How does a protein grip a surface where aromatic rings lie among charged side chains? That is the problem posed by this largely helical site on a 2'-5' RNA ligase family protein from Bacteroidota. Our binder is a nanobody, numbered sequentially along its chain. All structures, and all verdicts on binding, come from computation rather than experiment.

Target: MARKRYYIACIPKEPLYNQIFEEQRYLQTAYGLKAMFNSPPHITLHRPFEWEEHKEDVLMQMLGSFKLNAPIDLKLNGYDGFPKRVFYIRVAPCDILNETYFMLRSHVRINLGLTNEFSNAYGFKPHITLAFRDLKPRQYDAIITEFANKVFAATFHVNELSLLKHHTVWTSIYTFGNPNTHSL

Starting nanobody: QVQLQESGGGLVQAGGSLRLSCAASGRTSANVVMGWFRQAPGKEREFVAAITWIGDFPNYADSVKGRFTISRDNAKNTVYLQMNSLKPEDTAVYYCAAVARYNAPGYQTYWGQGTQVTVSS

Predicted complex (target, then binder):
């Protein structure tokens, strides 16, 4: 039985989608970085997990019963990194997003038997990855220096979540959680 | 606005060398990523090489690694492409590019006029 990989994320809408994508294209041109193009721009809410592909409609049905309490407005503010490993756009602290993460974690555990764990040291730390897997330590240092005086400021409106599936790259296959719509 | 002036193209035998130059001028021309793209007849424009102003981090397309070297003179706002061991498949119009960030939106790419490189077999 084929098991496929999935994750759950917030995906920005236009024009923010293209604004973030252009940051990623800049890093490709300047530094040759391209691993981030295996996904759309996103904030991860549920780390990658495996699921039986022939039960994908059960996965979607159970996720479809999850609702955000309200639309969320996230503030994007500048750049940061996990030293030598990841360069990202900062998401300002947001209690509602943290609550959403815990609600989703409980929902997937209870209804799907999935465990969504992050490192105890940092827990859930929302961010928008600009460079990661192919980022070398010396490139990280150069990028941090370059971006030290640069500004990124935007509002990321979240009114739904996306289920992404890995085939060759990650693509959104299902959206859910909109507080203003019924699932069916 | 960034203006780009390319030079150094021409006709060369396979295995030969050419050096392209591109001088940048205009507003905010000092702190831009500079590089080279090329377009062969009937093909899409493709990335060749780029370099930042901050560190010595040249970035190359796989097809030119080991044969081409990009370098930059920040005092002159000029980028160079040393092309060695040229092959007929390197025949293209070579475009200088500069990528600049303005207040909004995002990044702006500026293009030179192009310089023809022809590699005969």
């Amino acid at each position: 039985m084929a098991r496929k990989r999935y994750y759950i994320a917030c995906i920005p809408k236009e024009p923010l989608y293209n604004q973030i994508f252009e940051e990623q294209r800049y890093l490709q041109t300047a530094y040759g970085l391209k691993a981030m193009f295996n996904s759309p721009p996103h904030i991860t809410l549920h780390r990658p997990f495996e699921w039986e592909e022939h039960k994908e409609d059960v996965l979607m049905q159970m996720l479809g019963s999850f609702k955000l309490n309200a639309p969320i407005d996230l503030k994007l503010n500048g750049y940061d990194g996990f030293p030598k490993r990841v360069f990202y756009i900062r998401v300002a602290p947001c209690d509602i997003l943290n609550e959403t993460y815990f609600m989703l974690r409980s929902h997937v555990r209870i209804n799907l038997g999935l465990t969504n764990e992050f490192s105890n040291a940092y827990g859930f730390k929302p961010h928008i990855t600009l460079a990661f897997r192919d980022l070398k330590p010396r490139q990280y240092d150069a990028i941090i220096t370059e971006f030290a005086n640069k500004v990124f400021a935007a509002t990321f409106h979240v009114n739904e979540l996306s289920l992404l599936k890995h085939h060759t790259v990650w693509t959104s296959i299902y959206t859910f959680g909109n507080p203003n719509t019924h699932s069916l | 606005q960034v203006q780009l002036q390319e030079s150094g193209g021409g006709l060369v035998q396979a295995g030969g060398s050419l050096r392209l130059s591109c001088a940048a001028s205009g507003r905010t021309s000092a702190n831009v990523v500079m590089g080279w793209f090329r377009q062969a007849p009937g093909k899409e424009r493709e990335f060749v090489a780029a370099i930042t102003w901050i560190g010595d981090f040249p970035n190359y397309a796989d097809s030119v690694k080991g044969r081409f070297t990009i370098s930059r003179d920040n005092a002159k706002n000029t980028v160079y492409l040393q092309m060695n061991s040229l092959k007929p498949e390197d025949t293209a119009v070579y475009y200088c590019a500069a990528v600049a960030r303005y207040n909004a939106p995002g990044y702006q790419t500026y293009w030179g006029q192009g310089t023809q490189v022809t590699v005969s077999s």

Each candidate is compared with the parent sequence, the best design so far.

Problem: In CDR2, binder N59 hydrogen-bonds to the backbone of target Q28 and T29 and rests against Y31 and G32. What does N to I at position 59 do?

Solution: It is predicted to diminish binding sharply, and no reliable pose emerges. Isoleucine's side chain cannot hydrogen-bond, which probably removes an anchor.

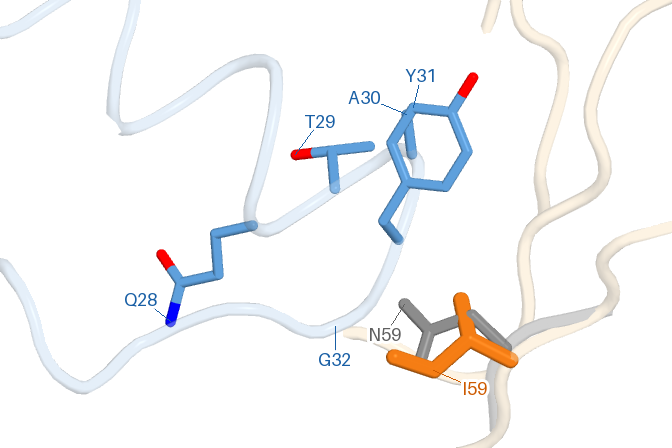
N to I at binder position 59 near target Q28 to G32, with the old side chain gray, the new one orange and target residues blue. Dashes in these pictures mark polar contacts in a single prediction; a bond that most other predictions lack is treated as absent in the text.

Problem: In CDR3, binder Y107 lies against target E22, E23 and Y26, hydrogen-bonding to E23. How does Y to K at position 107 fare?

Solution: The predicted loss is large, with no dependable pose. Opposite charge alone apparently cannot replace the ring's packing.

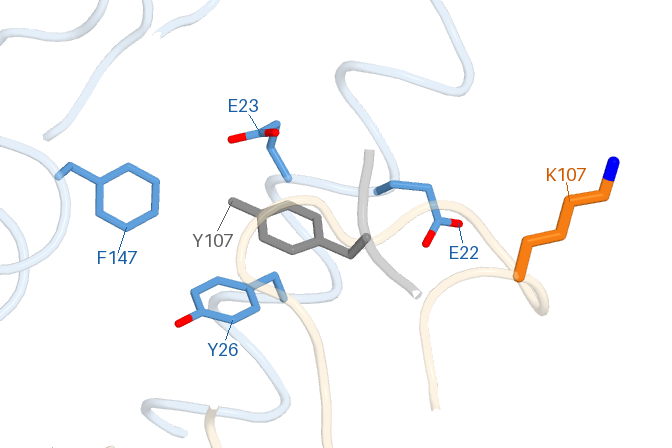
Y to K at binder position 107, with target E22, E23, Y26 and F147.

Problem: What about Y to L at position 107, facing those same target residues?

Solution: This candidate is also predicted to bind far worse, and its placement is uncertain. Leucine is hydrophobic, but may fit poorly where a flat ring lay.

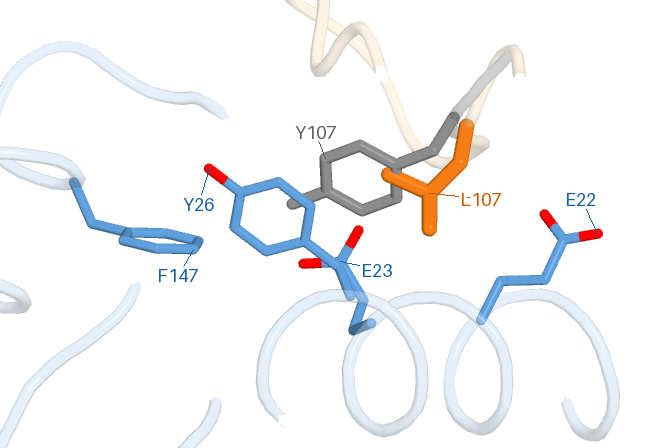
Y to L at binder position 107, with target E22, E23, Y26 and F147.

Problem: What happens when Y to S at position 107 removes the ring but retains a hydroxyl?

Solution: The mutation is predicted to be roughly neutral and is not kept. Serine only grazes target Y26, so tyrosine's contacts seem dispensable when the replacement is small.

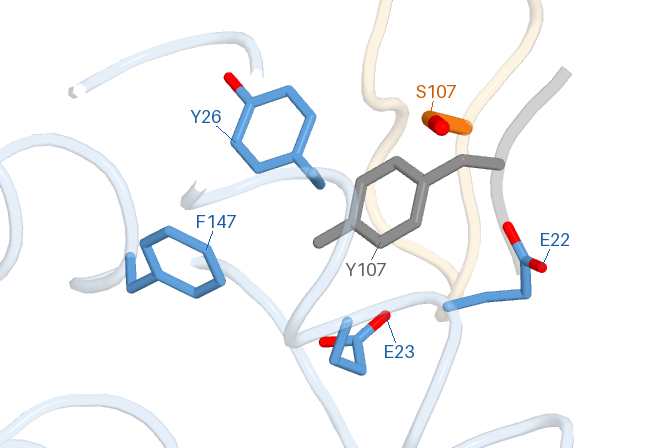
Y to S at binder position 107, with target E22, E23, Y26 and F147.

Problem: Binder I54, in CDR2, just brushes target A142. What follows from I to W at position 54?

Solution: Computed binding goes down, and the pose becomes unreliable. The bulky indole may not fit beside this helix.

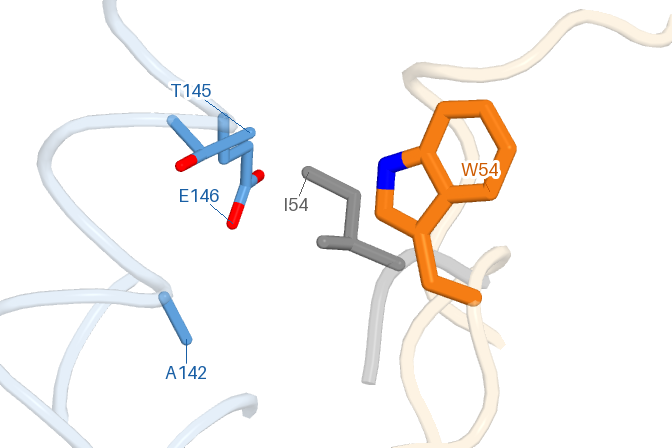
I to W at binder position 54, with target A142, T145 and E146.

Problem: Binder N59 still holds the backbone of target Q28 and T29. What is the effect of N to G at position 59?

Solution: It is predicted to be strongly deleterious, leaving no trustworthy pose. Glycine and isoleucine differ greatly in size, which points to the missing amide as their shared defect.

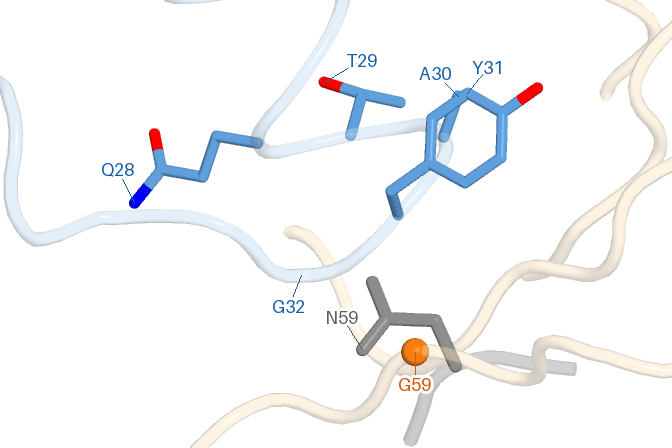
N to G at binder position 59, with target Q28 to G32.

Problem: How does Y to V at position 107 compare with the tyrosine lying across target E22, E23 and Y26?

Solution: It is predicted to boost binding, and this candidate becomes the parent sequence. Valine packs against target Y26. It may offer more nonpolar contact than serine without the awkward reach of leucine or lysine.

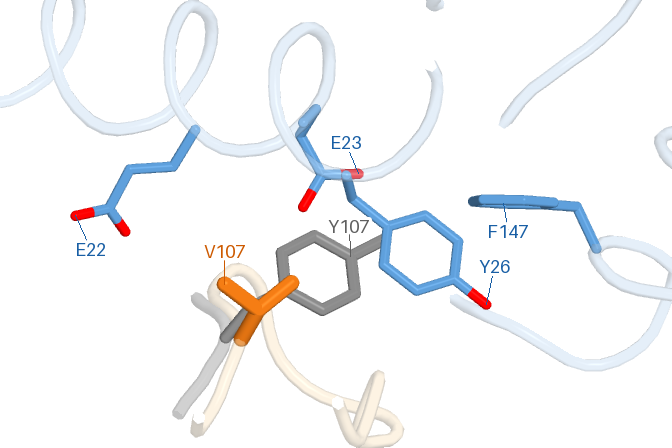
Y to V at binder position 107, with target E22, E23, Y26 and F147.

Problem: In CDR3, binder R101 now forms a salt bridge with target E23, hydrogen-bonds to Y79 and leans on Y26 and F147. What does R to W at position 101 bring?

Solution: It brings a large predicted loss and no credible pose. A rigid indole may not settle where a flexible chain does.

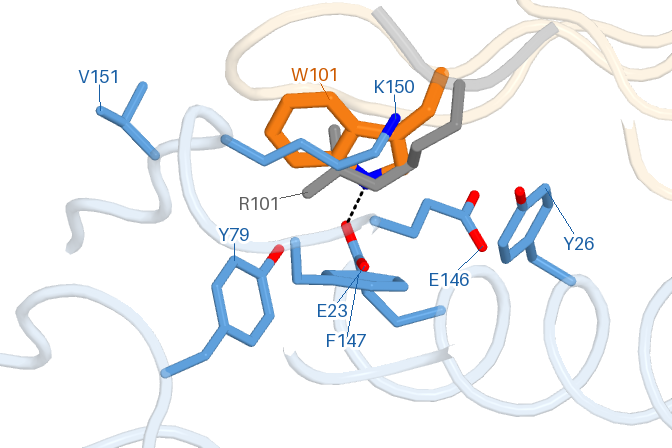
R to W at binder position 101, with target E23, Y26, Y79 and F147.

Problem: Binder D56, in CDR2, forms a salt bridge with target R138. How does D to R at position 56 turn out?

Solution: Computed binding falls steeply, and the pose is uncertain. An attraction has probably become a repulsion between arginines.

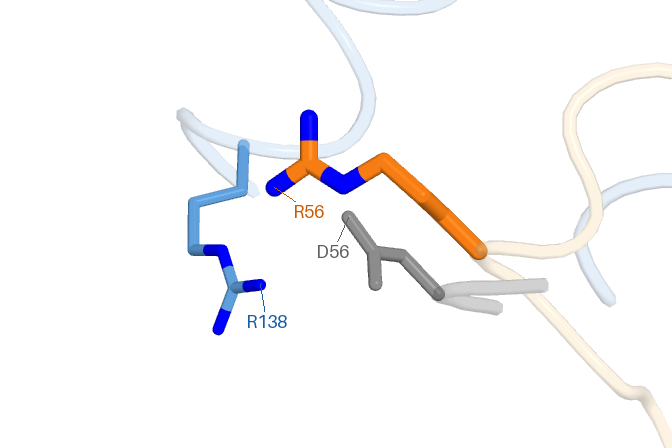
D to R at binder position 56, with target R138.

Problem: Binder G55, in CDR2, makes no consistent contact with the target. What does G to V at position 55 do?

Solution: It is predicted to be beneficial and joins V107 in the parent sequence. Valine packs against target T145 and E146, probably filling unused space. Binder N31 also gains contact with target Y26 and a hydrogen bond to E146, although binder W53, N59 and N103 give up some contacts.

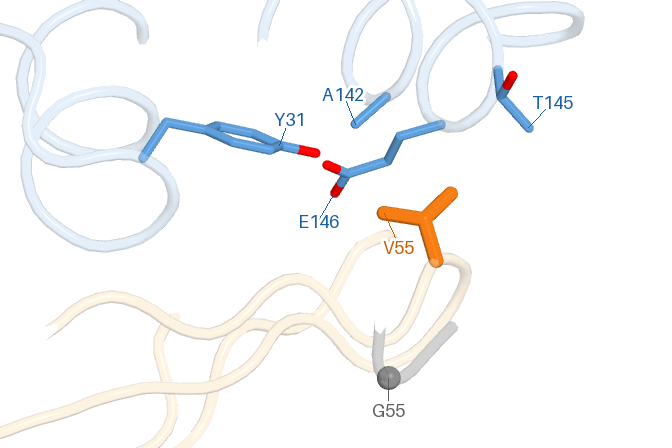
G to V at binder position 55, with target A142, T145 and E146.

Problem: With binder V55 against target T145 and E146, what comes of V to I at position 55?

Solution: The candidate is predicted to bind much worse. Isoleucine keeps those contacts and adds target A142, while binder I54 leaves target E146. Crowding is possible, but the contacts do not explain so large a drop.

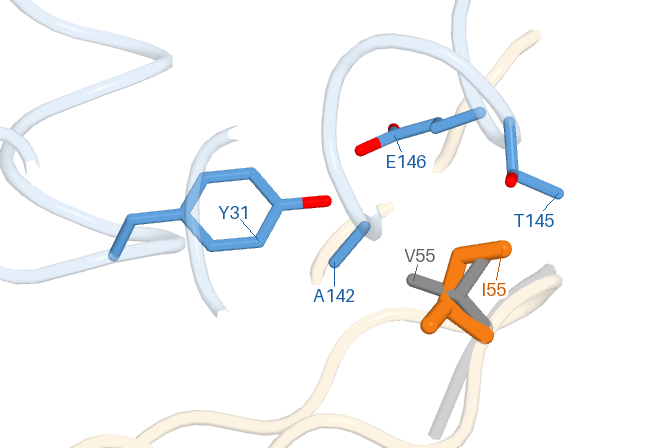
V to I at binder position 55, with target A142, T145 and E146.

Problem: And V to E at position 55, facing the same target T145 and E146?

Solution: Here too the predicted loss is large. Glutamate finds no lasting contact, perhaps repelled by target E146, and binder N31 loses its hold on target Y26 and E146.

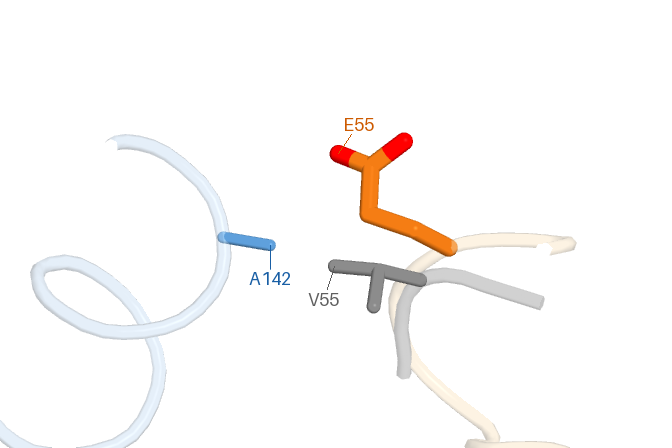
V to E at binder position 55, with target A142.

Problem: Binder R101 still touches target E23, Y26, Y79 and F147. How does R to W at position 101 fare now that V55 is present?

Solution: It is again predicted to be deleterious, though less severely. Tryptophan lies against target Y26, F147 and K150 without arginine's polar bonds, and binder N31 again lets go of target Y26 and E146. The ring's bulk may disturb the surrounding fit.

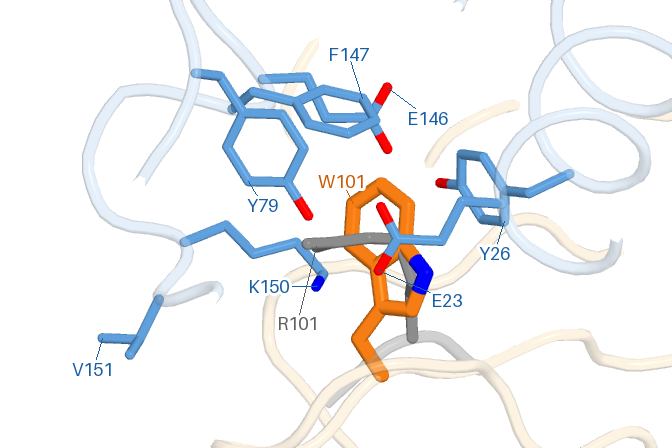
R to W at binder position 101, with target Y26, F147 and K150.

Problem: Binder F57, in CDR2, nestles among target Y31, R138, Q139 and A142. What is the effect of F to L at position 57?

Solution: It is predicted to diminish binding greatly. Leucine merely skims target A30, Y31, R138 and A142, suggesting that this patch needs the ring's broad face.

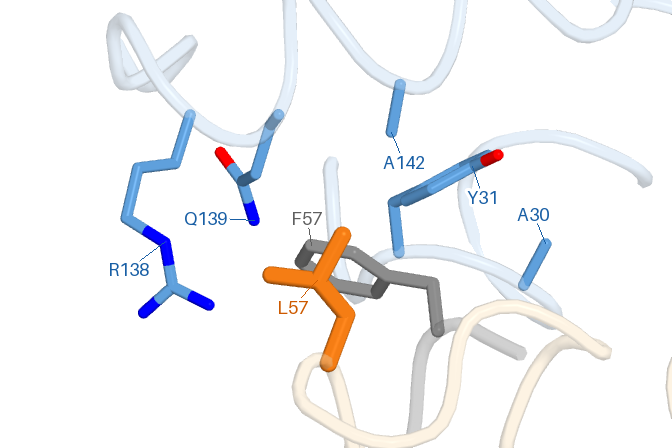
F to L at binder position 57, with target A30, Y31, R138, Q139 and A142.

Problem: The same phenylalanine has target R138 among its neighbours. What about F to E at position 57?

Solution: Computed binding drops sharply. Glutamate makes no stable contact, and the nanobody shifts, bringing its framework F37 and F47 against target R25 and Q28. A possible charge pair seems a poor substitute for aromatic packing.

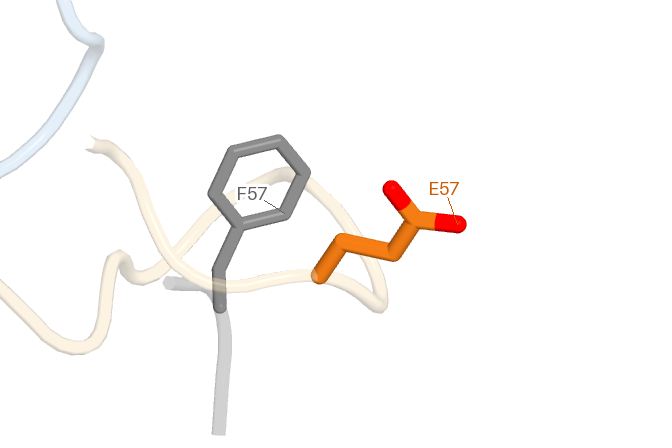
F to E at binder position 57, with the parent sequence laid onto the candidate's pose.

Problem: Binder R101 has its salt bridge to target E23, its hydrogen bond to Y79 and its packing against Y26 and F147. What does R to L at position 101 do?

Solution: The result is a predicted gain, and the mutation is kept. Leucine fits against target E23, Y26, F147 and K150. New backbone hydrogen bonds link binder V32 to target Y26 and binder Y102 to target K150, while binder N31 loses some contacts. Moderate hydrophobic bulk seems to suit this aromatic patch better than either arginine or tryptophan.

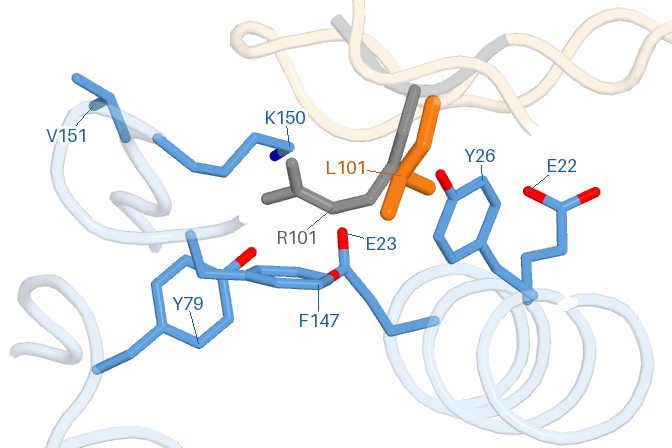
R to L at binder position 101, with target E23, Y26, F147 and K150.

This last candidate is the best overall. It carries V55, L101 and V107, has a confidently modelled interface, and is predicted to bind far better than the starting nanobody.

Final nanobody: QVQLQESGGGLVQAGGSLRLSCAASGRTSANVVMGWFRQAPGKEREFVAAITWIVDFPNYADSVKGRFTISRDNAKNTVYLQMNSLKPEDTAVYYCAAVALYNAPGVQTYWGQGTQVTVSS

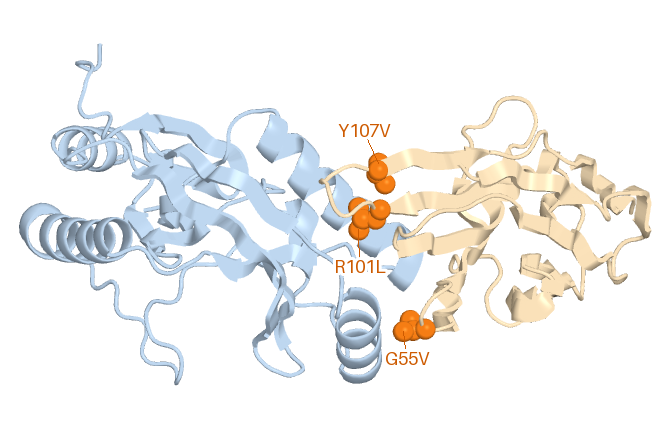
The final complex, with the target pale blue, the binder pale orange and the mutated side chains as orange spheres.

What, then, does this target want? In CDR2, the predictions favor asparagine at binder position 59 to bond with the backbone of target Q28 and T29, an aromatic ring at 57 between target Y31 and A142, and aspartate over arginine at 56, near target R138. They favor compact nonpolar side chains elsewhere: valine at 55 against target T145 and E146, leucine at 101 against target Y26 and F147, and valine at 107, which ends up against target E22.

They argue against tryptophan at binder positions 54 and 101, isoleucine or glutamate at 55, leucine or glutamate at 57, isoleucine or glycine at 59, and lysine or leucine at 107. Despite this site's many charges, the predictions favor a close fit over adding a charged partner.